# Shaping a minibinder for a Planomonospora S24 peptidase

The target, an S24 family peptidase from Planomonospora or possibly one domain of it: MVHHRPYSPAEGRRRRGLTPVRVRVEGDSMLPALRPGDWLWVRRGAPVRPGDLVLARLPSEESRLIVKRAAWRDGDGWWVESDNQRAPGRRDSWDFGPVPVLGRVVARYRPPLSWPTFFRAR

The starting design, a 63-residue minibinder: METFEEMIALLEKLLREANLSEEQVQGILSAAKKKQGEMSDEEYRSTLQLMIEVFAQPEQKAQ

The two are predicted to dock like this:
């Protein structure tokens, strides 16, 4: 008789959406939409459309997170672009090609005094 | 179901545990209190719940 798992608590938790991660913006590659010091709420697995702000890993340094604007889907990933073309040291898909997207920015929280600003329906 | 006062108290606790400055804590709490009544109770509760969940997690950094 093959052992079955008639119950799994993890399956119950999969029905709930993932809590967005909280990300602090460093640098100025996304000015004026994002400023250094902005907090972003990023929902993993959220559907992405052209024009969305997205979180990704820098291909040459996978431990480093970057925030870019999704331009178009390219394979299983997205062509992503910096909003601020004048930022020194900016890097985007014109430098490294399309990247997998980790999540979509769903809100921006700009200290010191703010209520979150939401991008599209949450 | 928590009251809004209970949710705001929990949010304050989480903000302080996240080592936010007093200015940041008071700014966030003041904004939350001002927003009550500016939207439906359902929308307000949903946003407060999301804030609680987000500030219960460590911050990441991105360039």

The site has two parts. The binder's second and third helices cover an aromatic surface made of target W39, W41, Y109, W115 and F118. Its tail, residues 60 to 63, forms a short strand that pairs with the target's backbone along R22 to E26 and at L65 and V67.

All structures and changes in binding here come from computation, not experiment. In each round, a script makes substitutions in the working design, the best so far, and the result is compared with it.

## The loop before the tail and its neighbours

Round 1 tries G27S/E59N. G27, in helix 2, has no lasting contact, while loop residue E59 forms a salt bridge with target R22, touches R24 and hydrogen-bonds to W39. The variant ranks lower. S27 gains a hydrogen bond to the target's L113 backbone, but N59 only rests against R22. The shorter, neutral side chain may give up more than the serine adds.

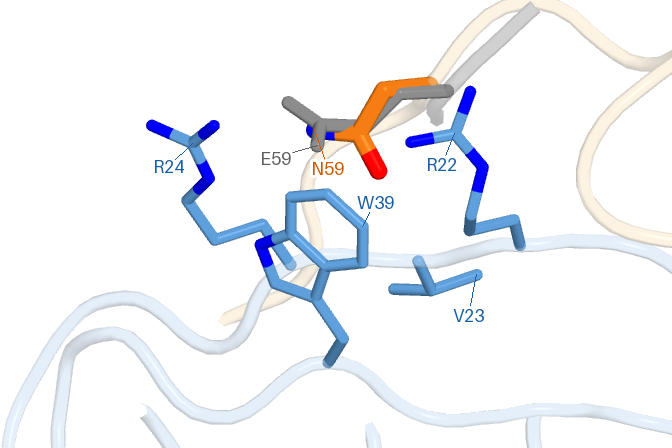
E59N beside target R22, R24 and W39, with the old side chain gray, the new one orange and target residues blue. Only one of the repeated predictions is pictured each time, with dashes for its possible hydrogen bonds; some don't hold up in repeat predictions, and the text doesn't count them.

Round 2 brings I28L/E59Q/K61R. I28, in helix 2, lies against target Y109, E59 bridges to R22, and tail residue K61 touches E26. The modelled interaction gets weaker. L28 keeps Y109, Q59 hydrogen-bonds to R22, and R61 forms a salt bridge with E26, though close to the target's positive R24. With charges and shape changing together, the cause is unclear.

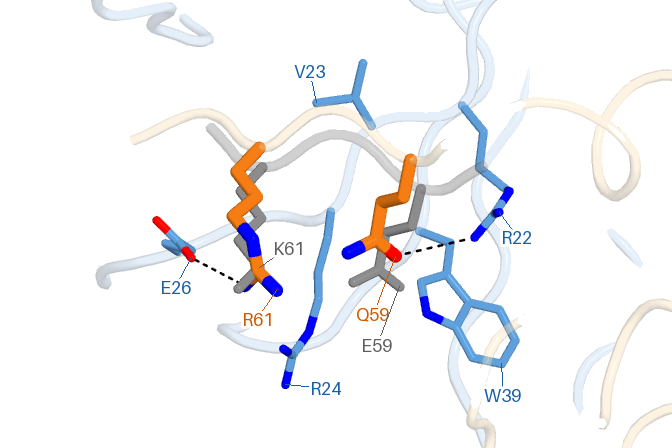
K61R and E59Q with target R22, R24, E26 and W39.

In round 3, E53K/F55W alters helix 3, where E53 grazes target T19 and F55 sits against R22 and W39. The ranking is essentially unchanged, and the starting design stays. K53 remains peripheral and W55 keeps the same partners, suggesting that the larger ring fits but adds little.

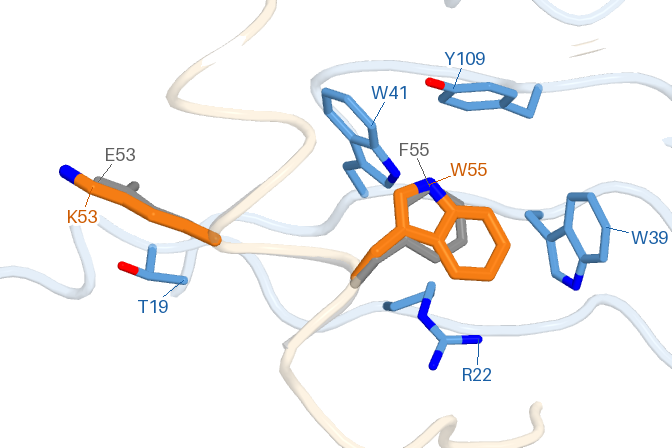
F55W and E53K with target T19, R22 and W39.

## The tail strand and the helices

Round 4 tests A32R/T47D/A62E. A32 and T47 both touch target W115, and T47 also meets F118 and hydrogen-bonds to R122. A62 pairs with the backbone of target R24 and E26 while touching L65 and I66. This variant ranks far lower. R32 and D47 lose their contacts, and binder Y44 and M51 also leave W115. Charges probably suit this aromatic patch poorly, and E62 brings another among target V23, V25 and V67.

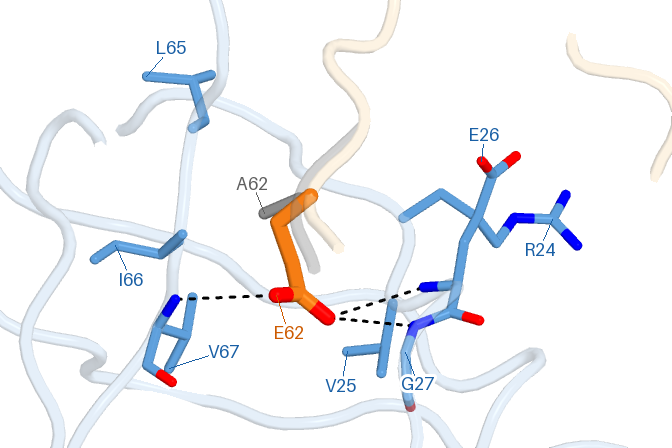
A62E among target R24, V25, E26, L65 and V67.

Round 5 is L20Y/K35R/A62K. Binder L20, in a loop, touches target W39, K35 lies along W115, and A62 sits in the paired strand. The modelled interaction becomes much weaker, and the binder cannot be placed reliably. There are no new contacts to interpret, though a long, charged lysine may be hard to fit at 62.

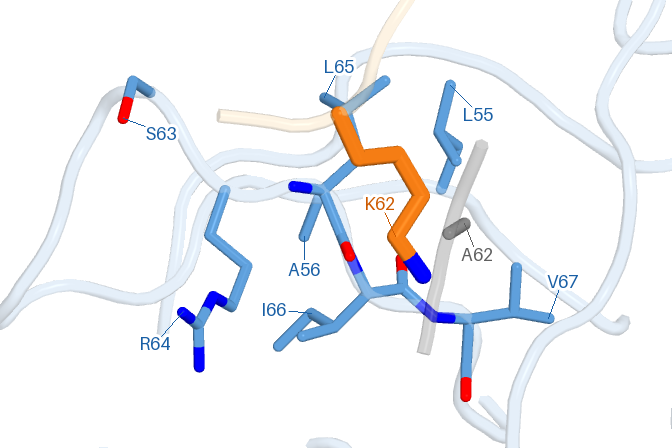
A62K laid onto the earlier design's pose, near target L55, L65, I66 and V67.

Round 6 combines A31Y/A62E/Q63D. A31 touches target S114, A62 lies by L65 and I66, and Q63 meets R64 while pairing with L65 and V67. The design ranks lower. Y31 reaches W115 and D63 forms a salt bridge with R64, but the tail loses its backbone pairing with E26 and V67. Glutamate in a hydrophobic spot may be distorting the strand.

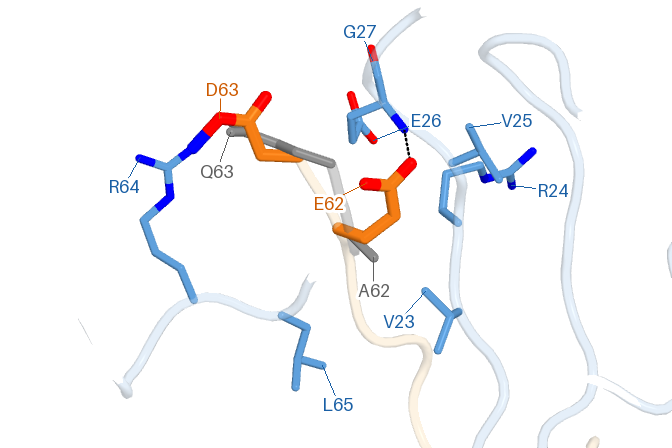
A62E and Q63D with target V23, V25, E26, R64 and L65.

Round 7 introduces three aromatics, I28Y/E53Y/Q60W. I28 rests on target Y109, E53 skims T19, and Q60 pairs with the backbone of R22 and R24. The modelled interaction weakens. All three find new partners: Y28 meets target S114, Y53 meets R13 and P20, and W60 spreads over V21, V23, R44, L55 and L65. However, binder L50 and V54 lose P20, so the added bulk may displace existing packing.

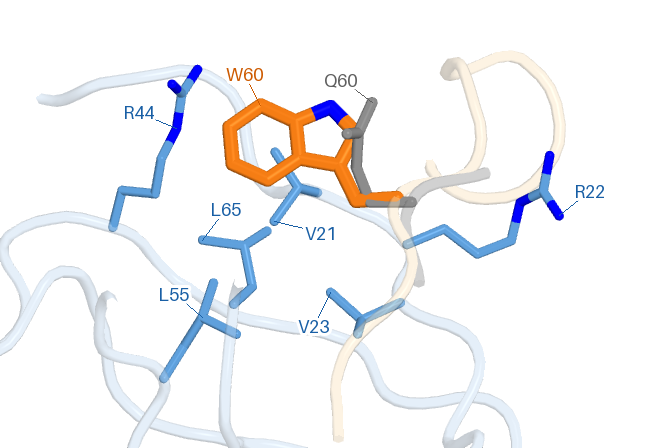
Q60W against target V21, V23, R44, L55 and L65.

## The aromatic surface and the loop beside it

Round 8 trims two side chains with Q24A/Y44F. Binder Q24 touches target W39, and Y44 touches W115. The variant ranks about level and is not kept. A24 now meets P112, while F44 has no persistent partner. Binder M39 loses W115 as A31 gains it, so small shifts may cancel out.

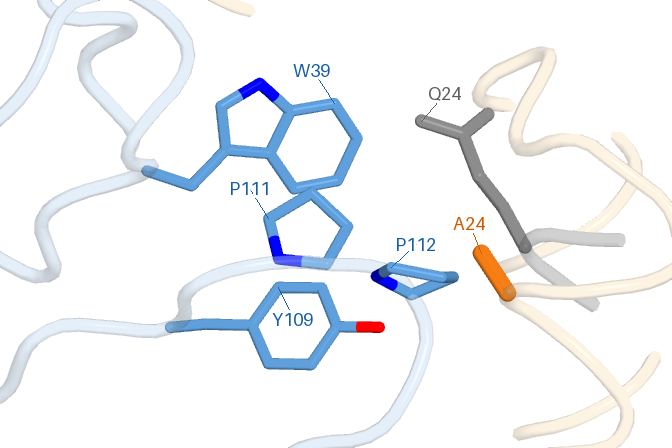
Q24A near target W39, Y109 and P112.

Round 9 makes L14K/E59Q/K61R. L14, in helix 1, does not engage the target, E59 bridges to target R22, and K61 touches E26. This one ranks higher and becomes the working design. Q59 lies against R22 and R24, R61 forms a salt bridge with E26, and binder L48 now reaches W115.

Round 2 had the same substitutions at 59 and 61, so either I28L hurt there, L14K helps here, or both. K14 makes no lasting target contact, so any benefit from it is presumably indirect.

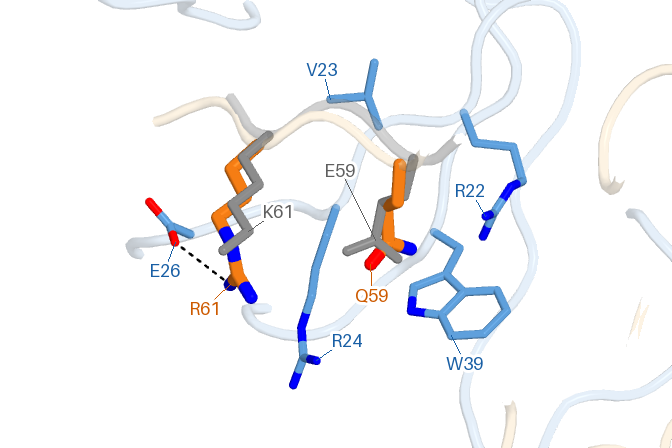
K61R and E59Q beside target R22, R24 and E26.

Round 10 applies I28V/F55Y. I28 touches target Y109, as F55 now does alongside R22 and W39. The modelled interaction is weaker. V28 meets L113 instead, and Y55 keeps only R22 and W39. Both have left Y109, a plausible cost, since its ring offers a broad surface for nonpolar packing.

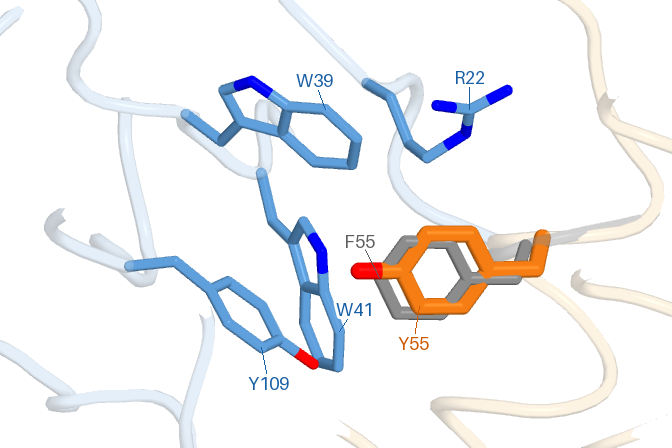
F55Y with target R22, W39, W41 and Y109.

## Helix 3 and the loop that follows

Round 11 tries K35R/E53Y/P58S. K35 lies on target W115, while E53 and P58 only brush T19 and R22, respectively. The ranking drops sharply. R35 keeps W115 and S58 stays marginal, but Y53 takes up target P20 as binder L50 loses it, echoing round 7. Binder E43 and T47 also lose their polar links to R122. Removing proline may additionally loosen the loop leading into the tail.

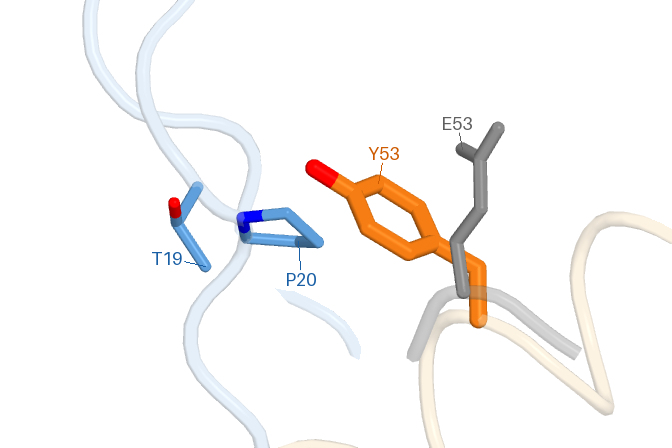
E53Y beside target T19 and P20.

Round 12 shortens three side chains through L20A/E42D/L48A. Binder L20 touches target W39, E42 touches P6, and L48 touches W115. The modelled interaction gets much weaker. None of the replacements holds a contact, and the links to R122 go as well. Alanine probably cannot replace the hydrophobic surface that leucine offers each tryptophan.

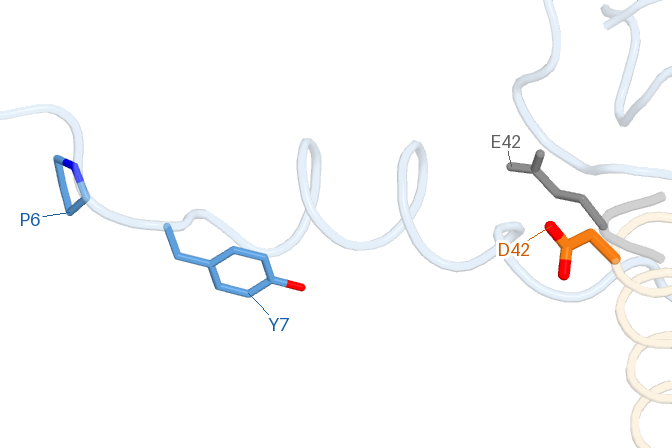
E42D near target P6 and Y7.

Round 13 enlarges three with S46Q/P58W/A62W. S46 and P58 are at the fringe, near target R122 and R22, while A62 nestles by L65 and I66. The variant ranks far lower, with no trustworthy placement on the target. Tryptophan may be too large for position 62, though the loop also loses its proline.

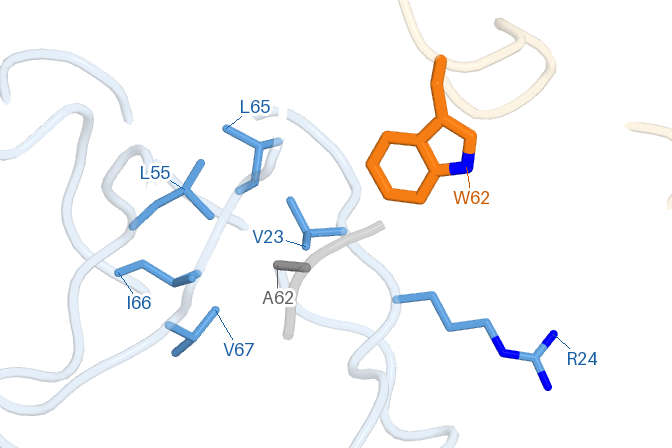
A62W laid onto the earlier design's pose, among target V23, L55, L65 and V67.

In round 14, the substitutions are V54K/Q59I/A62W. V54 fits against target P20, R22 and W41, Q59 lies along R22 and R24, and A62 pairs with R24 and E26. Again the modelled interaction is far weaker and the binding geometry uncertain. A62W is the shared suspect, but placing lysine between a tryptophan and an arginine could also be costly.

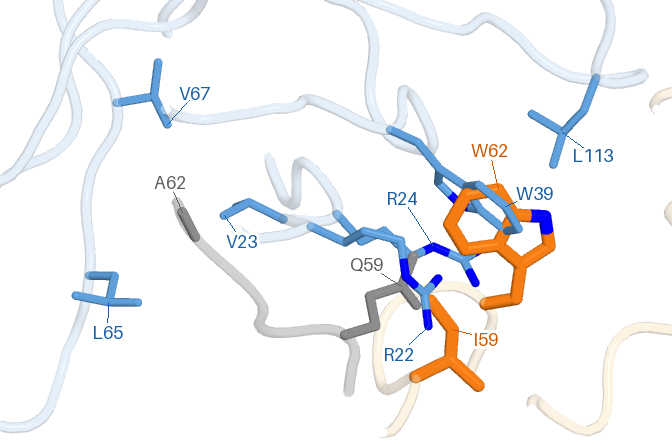
A62W and Q59I laid onto the earlier design's pose, with target R22, R24, L65 and V67.

Round 15 tests E42Q/Q57L. E42 touches target P6, and Q57 touches T19 and hydrogen-bonds to P20's backbone and, through its own backbone, to R22. The result ranks lower. Q42 loses its contact, and the R122 links disappear. L57 keeps the bond to R22 but merely leans on P20. Leucine's side chain cannot hydrogen-bond, which may explain part of the loss.

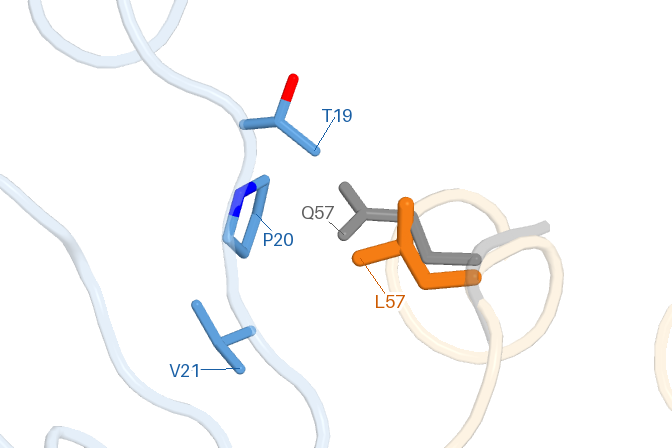
Q57L beside target T19, P20 and V21.

## Around target W115 and the paired strand

Round 16 pairs A18E/M39L. A18, in helix 1, is just within reach of target R22, and binder M39, in a loop, rests on W115. The modelled interaction weakens. E18 gains a salt bridge with R22, but L39 scarcely reaches W115 and the R122 links are lost. A peripheral salt bridge may be poor compensation for those contacts.

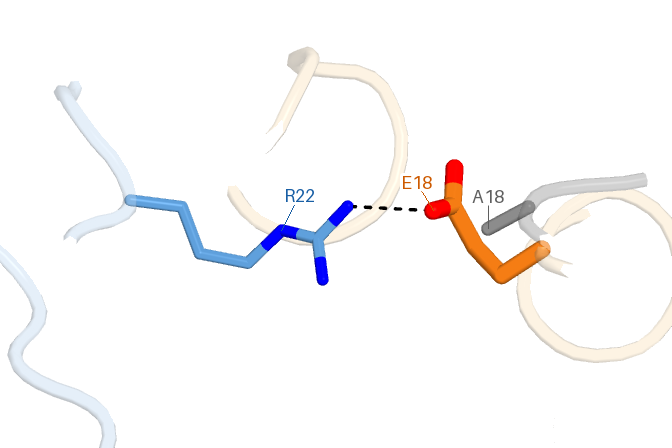
A18E next to target R22.

Round 17 is A32F/R61L. A32 touches target W115, and R61 bridges to E26 near R24. The variant ranks lower. F32 still meets W115, but binder L48 loses it and the R122 links go, perhaps because the ring crowds the helices. L61 touches R24 and E26, removing the like-charge pairing but also the salt bridge.

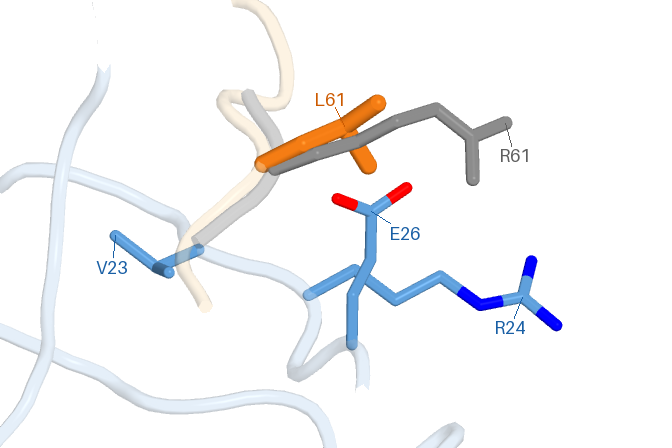
R61L with target V23, R24 and E26.

Round 18 makes A31V/Q60M. A31 touches target S114, while Q60 pairs with R22 and R24 and now also touches L65. The modelled interaction gets stronger, and both substitutions join the working design. V31 spans target L113, S114 and W115, and M60 adds V21 while preserving the pairing. Binder L48 loses W115 and F55 loses Y109, but modest hydrophobic growth seems to outweigh this. Either substitution could be responsible.

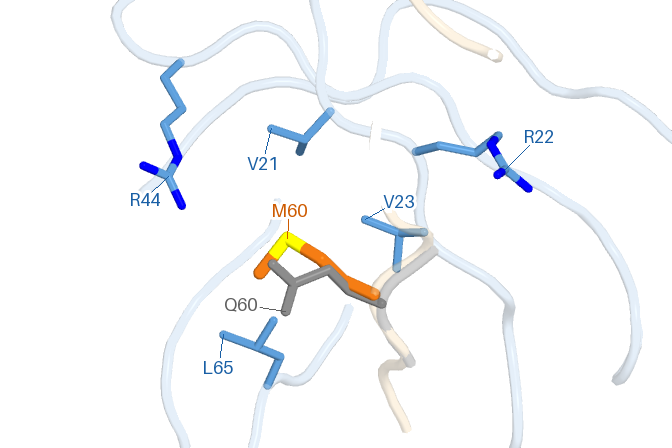
Q60M among target V21, R22, V23 and L65.

Round 19 tries Q57N/P58I/A62I. Q57 hydrogen-bonds to target P20 and R22, P58 grazes R22, and A62 pairs with R24 and E26. The design ranks far lower. N57 keeps only the P20 bond, and I58 hardly meets V21. I62 contacts target V23, V25, L65 and V67, yet loses its backbone pairing. Even a hydrophobic side chain may push the strands apart here.

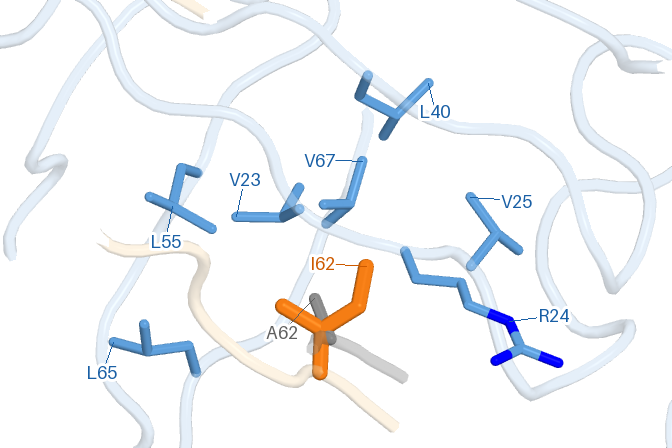
A62I among target V23, R24, V25, L65 and V67.

## What the target wants

The best design comes from round 18 and carries L14K/A31V/E59Q/Q60M/K61R. It ranks far higher than the start, with a confidently predicted interface.

Its sequence: METFEEMIALLEKKLREANLSEEQVQGILSVAKKKQGEMSDEEYRSTLQLMIEVFAQPQMRAQ

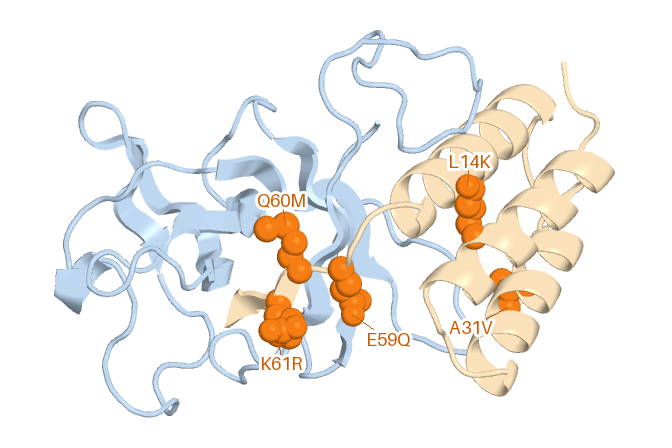
The final complex, with the target pale blue, the binder pale orange and side chains that differ from the start as orange spheres.

The predictions favor a tail that keeps its backbone paired with the target. That points to alanine at binder position 62, where every larger residue tried came in a lower-ranking variant, although always with other substitutions. Methionine at 60 suits the hydrophobic patch at target V21 and L65, and arginine at 61 complements E26. In the preceding loop, the models favor Q57 for its hydrogen bonds and P58, perhaps for rigidity, and they accept glutamine at 59.

On the helices, the predictions favor nonpolar cover for the target's rings. Binder L20 and I28 cover W39 and Y109, while V31, K35, M39, Y44 and T47 surround W115. L50, M51 and V54 meet W41, and an aromatic at 55 lies against R22 and W39. Polar links to target R122 vanish in several lower-ranking variants, but they are not among the final design's contacts either, so they may be dispensable.

The changes to avoid, as far as these combined substitutions show, are new charges at 32, 47 or 54, alanine in place of L20 and L48, and large rings at 28, 31, 32, 53 or 60. The predictions favor small additions of hydrophobic surface that leave the strand pairing intact.